# Editing a minibinder against a Methanomicrobiaceae ATP-binding protein

Target sequence: MSRIFYYRTDSLTVDKLSTLSEAFSDYLLMLLVPEKVSMKAELIFEEITQNIVNHGYILGGFFSFRCTFNGEVIEMEFRDRGKVFNPLKDAPLPDMDSPVEERDIGGLGVHLVKEFSDDMIYTRDGTENVLMLNKIIRNF

Starting binder: GREELEKYLDWLESMLPKLEEKYGNAAEQVVKDYFDALADPSTGMTPEEIFEKYGIDMRYVIGPFIRRVSAVQELIERTEKALA

Computed backbone of the complex, before any changes:
């Protein structure tokens, strides 16, 4: 039996994302997701939410996150109401030549998201960006 | 490809001294303890217990770094296995 993890806010902040990240980690632990799989799911969460903050909304806007796990497949859905932005196509590569302290640690992470996701679909649903992805746990 | 992954790993590793300078001198030890625990579960500590040993702030500073190092190392390993 799958359990649903769901979060929604009309005013996203960095502090809310930190709290959400902790709650998401607890959800994965409660469902006995293996640590290596949890690390990838948390990485995906971090990269996508960072892109939403950096490009969809700066902060203070609508955001929702849904995750389900049925023992075999992790499904994740991210929604925001910012500008049309497909992180799978529009996210720039990090500038590997700039000083380390100026680089966003998560910038190259969209490429990691692609490597660790089995299926990813972006749509613009009216006023919302919707990113849906899944990972079959045995493929980690 | 593999060259890009190795370049990214080098970049990540170059960040560790800066993280230690900014957030405390335990960062390298946290990274070491975490990967030792991941490689050998008999150590008796979970990755979460390791973060708690060094403090909650270290978790949020070092966790993203650890997750990305682990991911890149895994992809490099996959490339090496595919060539073998």

All structures and effects of edits described here come from computational prediction, not measurement.

## Pro47 to Arg and Ala71 to Arg

What do two new arginines in the binder's second helix do?

Prediction: Binding is far weaker, and the starting design remains the running best. Pro47 originally rests against target Glu35 and Ala71 against target Phe116, but the variant cannot be placed reliably. Crowding is plausible, though neither edit is tested alone.

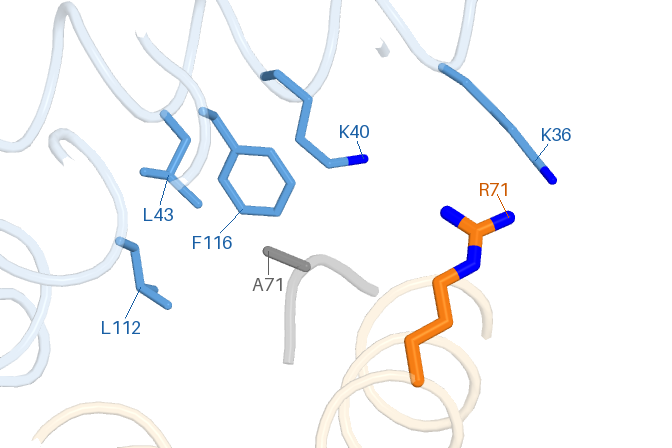
Ala71 to Arg overlaid on the earlier pose near target Leu43, Leu112 and Phe116, with the old side chain gray, the new orange and target residues blue. In every panel, a dashed line is a polar contact in that particular model; the text counts only contacts that most of the models share.

## Tyr8 to His

How does a smaller ring fare in the binder's first helix?

Prediction: The edit is expected to help, and is kept. Tyr8 touches target Leu108 and hydrogen-bonds to the target's Ile105 backbone. The binder now shifts: His8 meets target Met96 and hydrogen-bonds to target His111, while binder Asp10 pairs with target Arg103. The gain may reflect this repositioning.

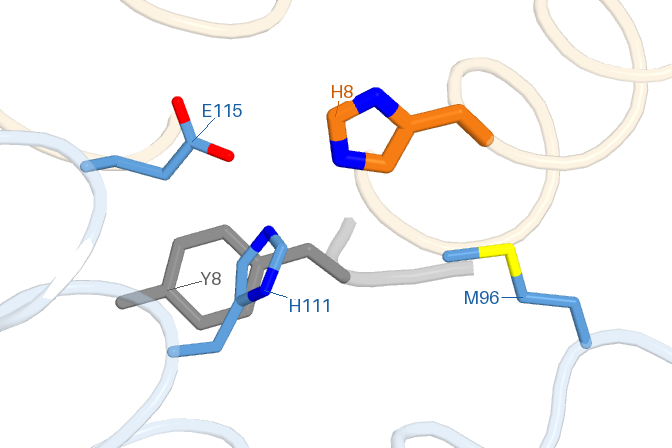
Tyr8 to His in the new pose, near target Met96 and His111.

## His8 to Tyr and Phe65 to His

What if binder position 8 reverts while a second-helix phenylalanine becomes histidine?

Prediction: Binding is stronger, and both edits carry forward. Tyr8 retains histidine's contacts with target Met96 and His111, and binder Arg68 gains a hydrogen bond to target Gln50. Only His65 now distinguishes this design from the start. Neither residue at 65 touches the target consistently, suggesting an indirect benefit.

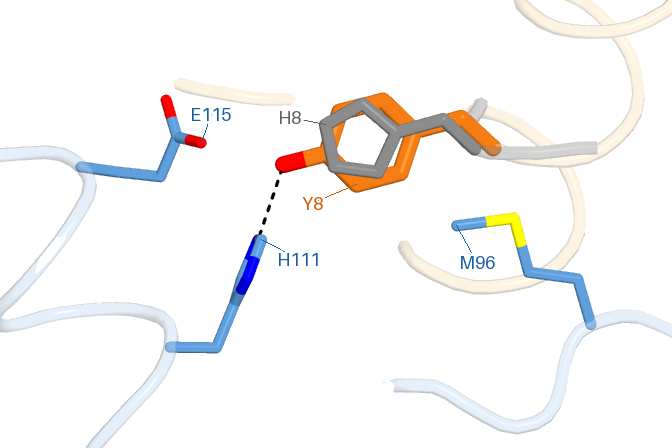
His8 to Tyr near target Met96 and His111.

## Ile56 to Val

Does trimming one carbon from this second-helix binder residue matter?

Prediction: Binding is essentially unchanged, so the running best stands. Ile56 only grazes target Asp15 and Ser18, and valine makes no lasting contact, so little seems at stake.

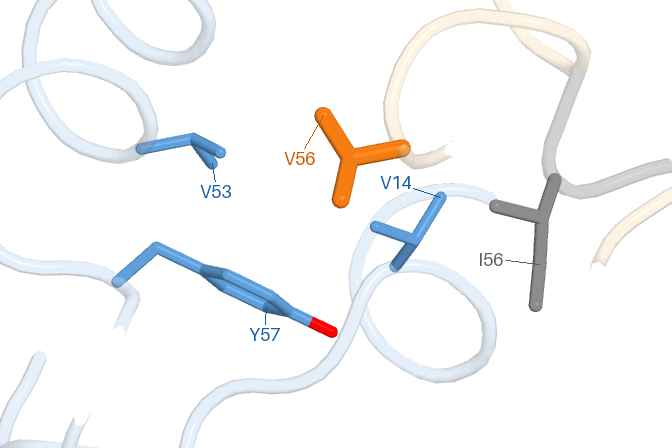
Ile56 to Val in the new pose, near target Val14, Val53 and Tyr57.

## Gln73 to Asn

What about shortening an amide in the binder's second helix?

Prediction: It makes no appreciable difference to binding, and is dropped. Neither side chain engages the target steadily, although binder Tyr23 loses contact with target Ile105.

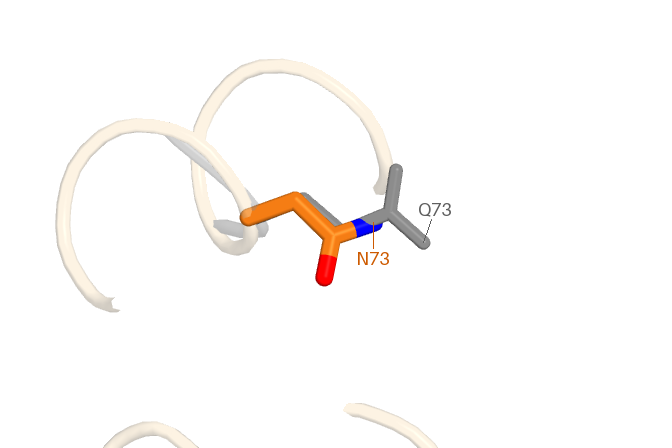
Gln73 to Asn, with no target residue close enough to draw.

## Pro64 to Gln

What follows when glutamine replaces a proline in the binder's second helix?

Prediction: Binding strengthens, making this variant the running best. Gln64 preserves proline's packing against target Glu46 and adds a hydrogen bond to target Gln50, which proline's ring cannot offer. Binder Asp57 and Tyr60 also gain contacts. Removing proline may additionally relieve helical strain.

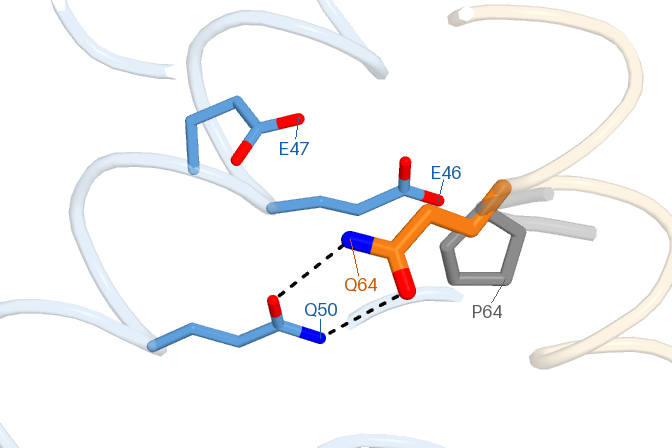
Pro64 to Gln near target Glu46, Glu47 and Gln50.

## Glu28 to Arg

How does a charge reversal in the binder's first helix play out?

Prediction: The edit is expected to hurt badly, and is discarded. Neither residue contacts the target consistently, so local contacts offer no explanation. Elsewhere, binder Tyr8 loses its hydrogen bond to target His111, and binder Asp10 its salt bridge to target Arg103.

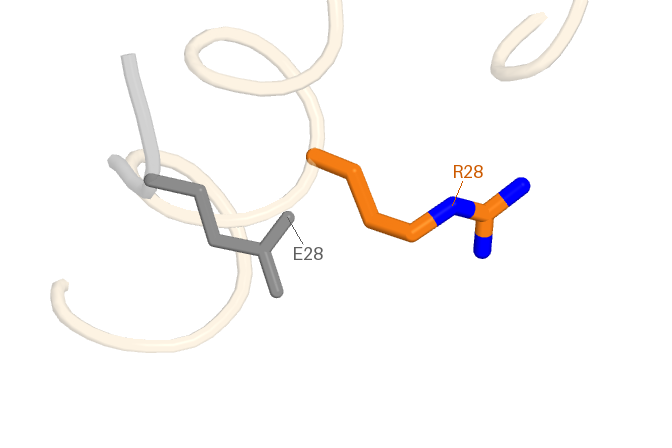
Glu28 to Arg in the new pose, with no target residue close enough to draw.

## Lys18 to Pro

What does proline do at this position in the binder's first helix?

Prediction: Binding weakens, so Lys18 stays. Lysine lies along target Arg103 and hydrogen-bonds to its backbone, whereas proline only touches target Ile105. Losing that bond to the loop probably matters, and proline may also distort the helix.

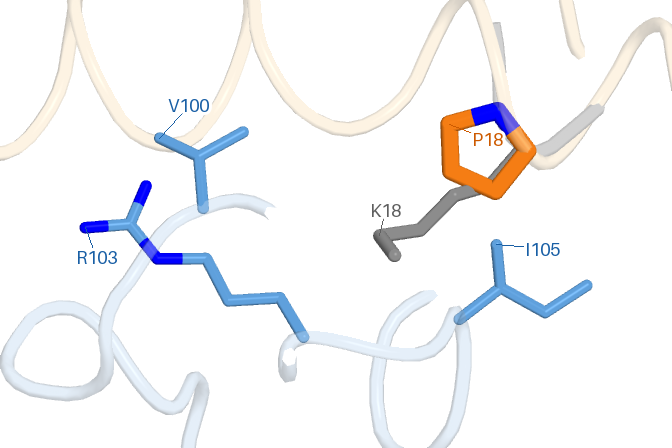
Lys18 to Pro near target Val100, Arg103 and Ile105.

## Leu19 to Trp

How does a larger hydrophobic side chain suit the binder's first helix?

Prediction: It is expected to hurt, and Leu19 is retained. Leucine packs against target Ile105 and Leu108; tryptophan also reaches target Glu47 and Leu112. However, binder Val72 loses contact with target Leu108, suggesting that the extra bulk disturbs neighboring packing.

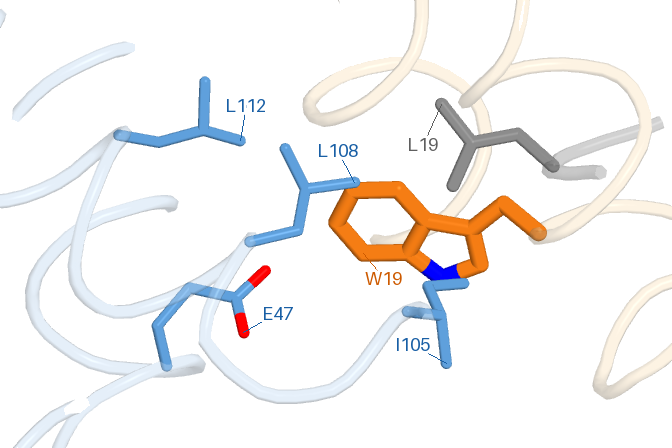
Leu19 to Trp near target Glu47, Ile105, Leu108 and Leu112.

## Leu75 to Arg

What if a leucine late in the binder's second helix becomes charged?

Prediction: Binding is much weaker, and the edit is rejected. Leu75 sits against target Glu115 and Phe116, while the variant has no dependable placement. Arginine could in principle pair with the glutamate, but nonpolar packing against the phenylalanine appears more valuable.

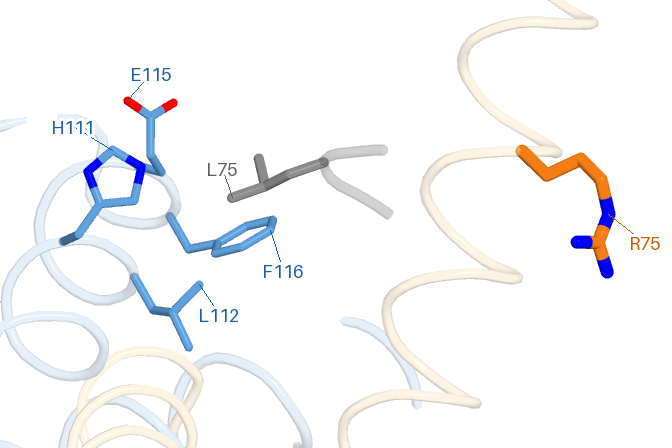
Leu75 to Arg overlaid on the earlier pose near target Glu115 and Phe116.

## Arg68 to Asn and Glu74 to Val

What comes of neutralizing two charges in the binder's second helix?

Prediction: The pair is expected to hurt greatly, and neither edit is kept. In the running best, Arg68 forms a salt bridge with target Glu47 and a hydrogen bond with target Gln50; Glu74 pairs with target Lys40 and touches target Phe116. The variant's position is uncertain. Losing both salt bridges is a likely cause, but their contributions cannot be separated.

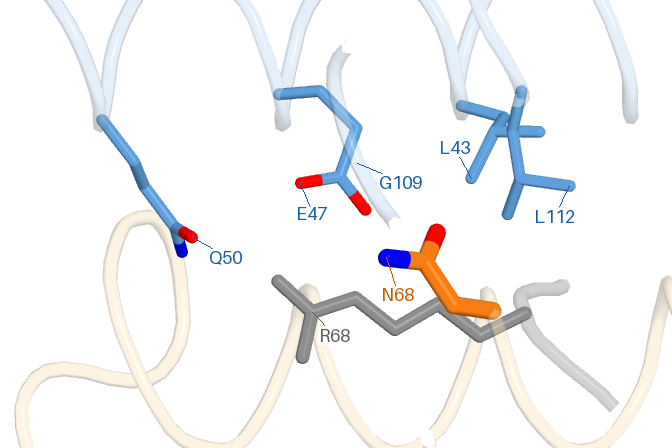
Arg68 to Asn overlaid on the earlier pose near target Glu47 and Gln50.

## Ile56 to Val, with Gln64 present

What does this edit do in the current binder?

Prediction: This time binding is stronger, and Val56 joins the running best. Ile56 now presses against target Ser18, Thr19 and Glu22, while valine touches only Ser18. Binder Lys18 also gains contact with target Ile105. Trimming may ease a tight fit that was absent when this position merely grazed the target.

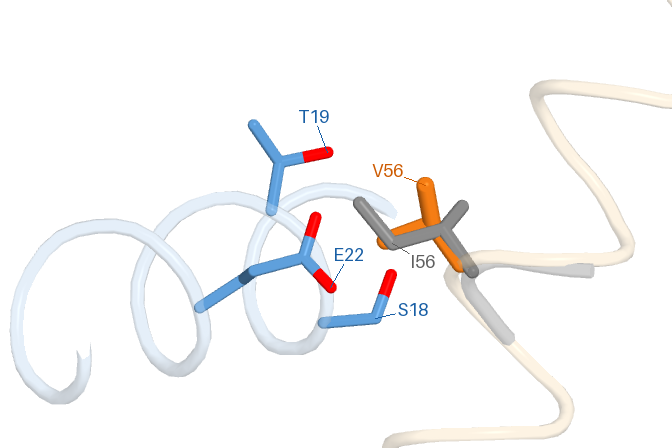
Ile56 to Val near target Ser18, Thr19 and Glu22.

## Tyr60 to His

How does histidine compare with tyrosine in the binder's second helix?

Prediction: Binding is weaker, so Tyr60 remains. Tyrosine covers target Leu17, Ser18, Ser21 and Glu46 and hydrogen-bonds to target Gln50. Histidine keeps only Ser18 and Glu46, apparently lacking the reach for the rest.

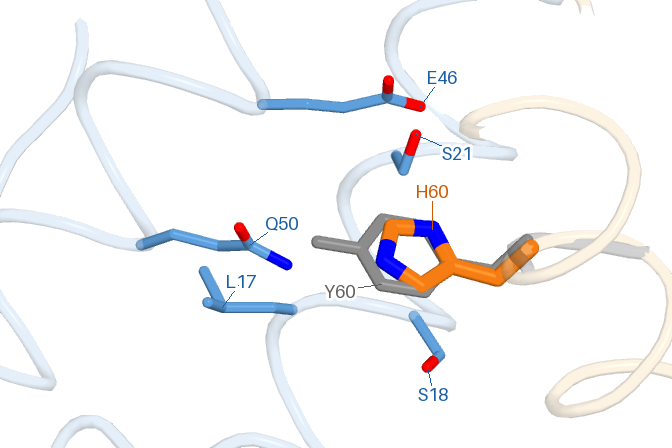
Tyr60 to His near target Leu17, Ser18, Ser21, Glu46 and Gln50.

## Lys22 to Trp

What effect does tryptophan have here in the binder's first helix?

Prediction: Binding stays about level, and the running best is unchanged. Lysine brushes target Ile105 and tryptophan packs against it, but the added contact brings no evident benefit.

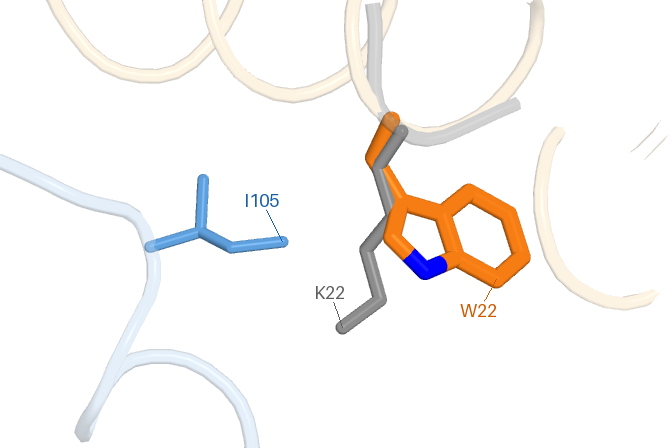
Lys22 to Trp near target Ile105.

## Tyr60 to Met

How does a flexible, nonpolar side chain fare at binder position 60?

Prediction: The edit is expected to hurt, and is not adopted. Of tyrosine's partners, methionine retains only target Ser18, and binder Asp57 loses its hydrogen bond to that serine. Both replacements suggest this site favors a broad ring with a hydroxyl reaching target Gln50.

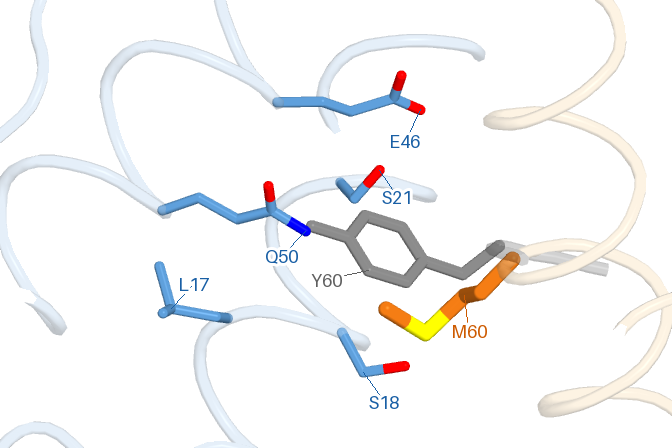
Tyr60 to Met near target Leu17, Ser18, Ser21, Glu46 and Gln50.

## Arg68 to His

What happens when only this second-helix binder arginine changes?

Prediction: Binding is far weaker, so Arg68 stays. Histidine hydrogen-bonds to target Glu47 but loses arginine's salt bridge there and its bond to target Gln50. The binder shifts, separating its Tyr8 from target His111. Like asparagine, histidine probably lacks the necessary length and charge.

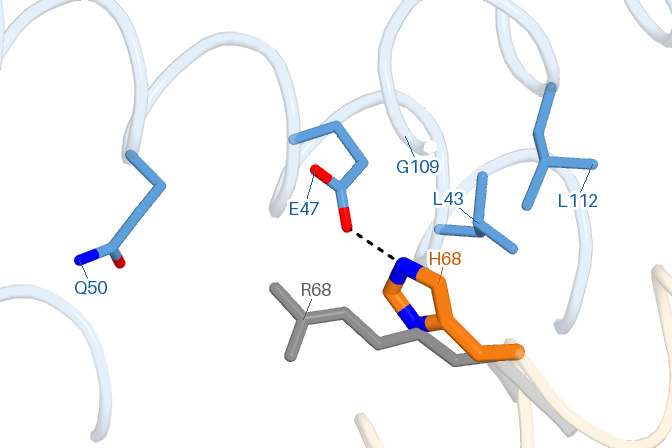
Arg68 to His near target Glu47 and Gln50.

## What this target wants

The best design carries Ile56 to Val, Pro64 to Gln and Phe65 to His. It is predicted to bind far more strongly than the start, with a confidently modelled interface.

Final binder: GREELEKYLDWLESMLPKLEEKYGNAAEQVVKDYFDALADPSTGMTPEEIFEKYGVDMRYVIGQHIRRVSAVQELIERTEKALA

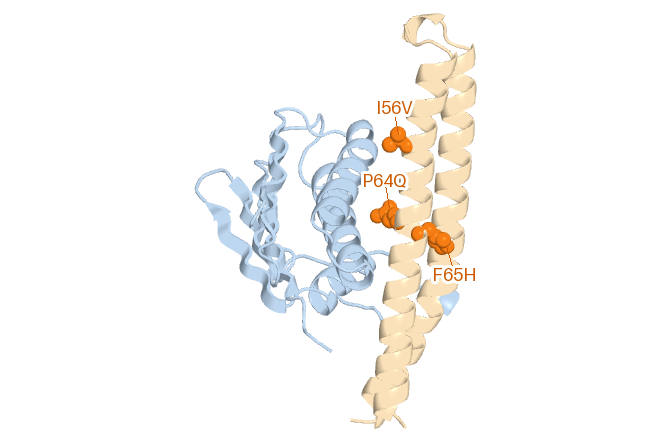
The final complex, with the target pale blue, the binder pale orange and side chains differing from the start as orange spheres.

On the binder's first helix, the predictions favor a hydrogen-bonding ring at 8 beside target His111, lysine at 18 for the target loop's backbone, and leucine at 19 against target Ile105 and Leu108. Binder Asp10 and Trp11 also engage that loop, though neither is varied.

On the second helix, they favor Tyr60, Gln64 and Arg68, all hydrogen-bonding to target Gln50. Binder Arg67 and Arg68 complement the target's acidic Glu42, Glu46 and Glu47, while nonpolar Ala71, Val72 and Leu75 cover target Leu108, Leu112 and Phe116. Compact valine suits binder position 56 once Gln64 is present, and His65 seems to help indirectly.

The predictions argue against proline at binder position 18, tryptophan at 19, smaller residues at 60 or 68, and arginine at 28, at 75, or at 47 and 71 together.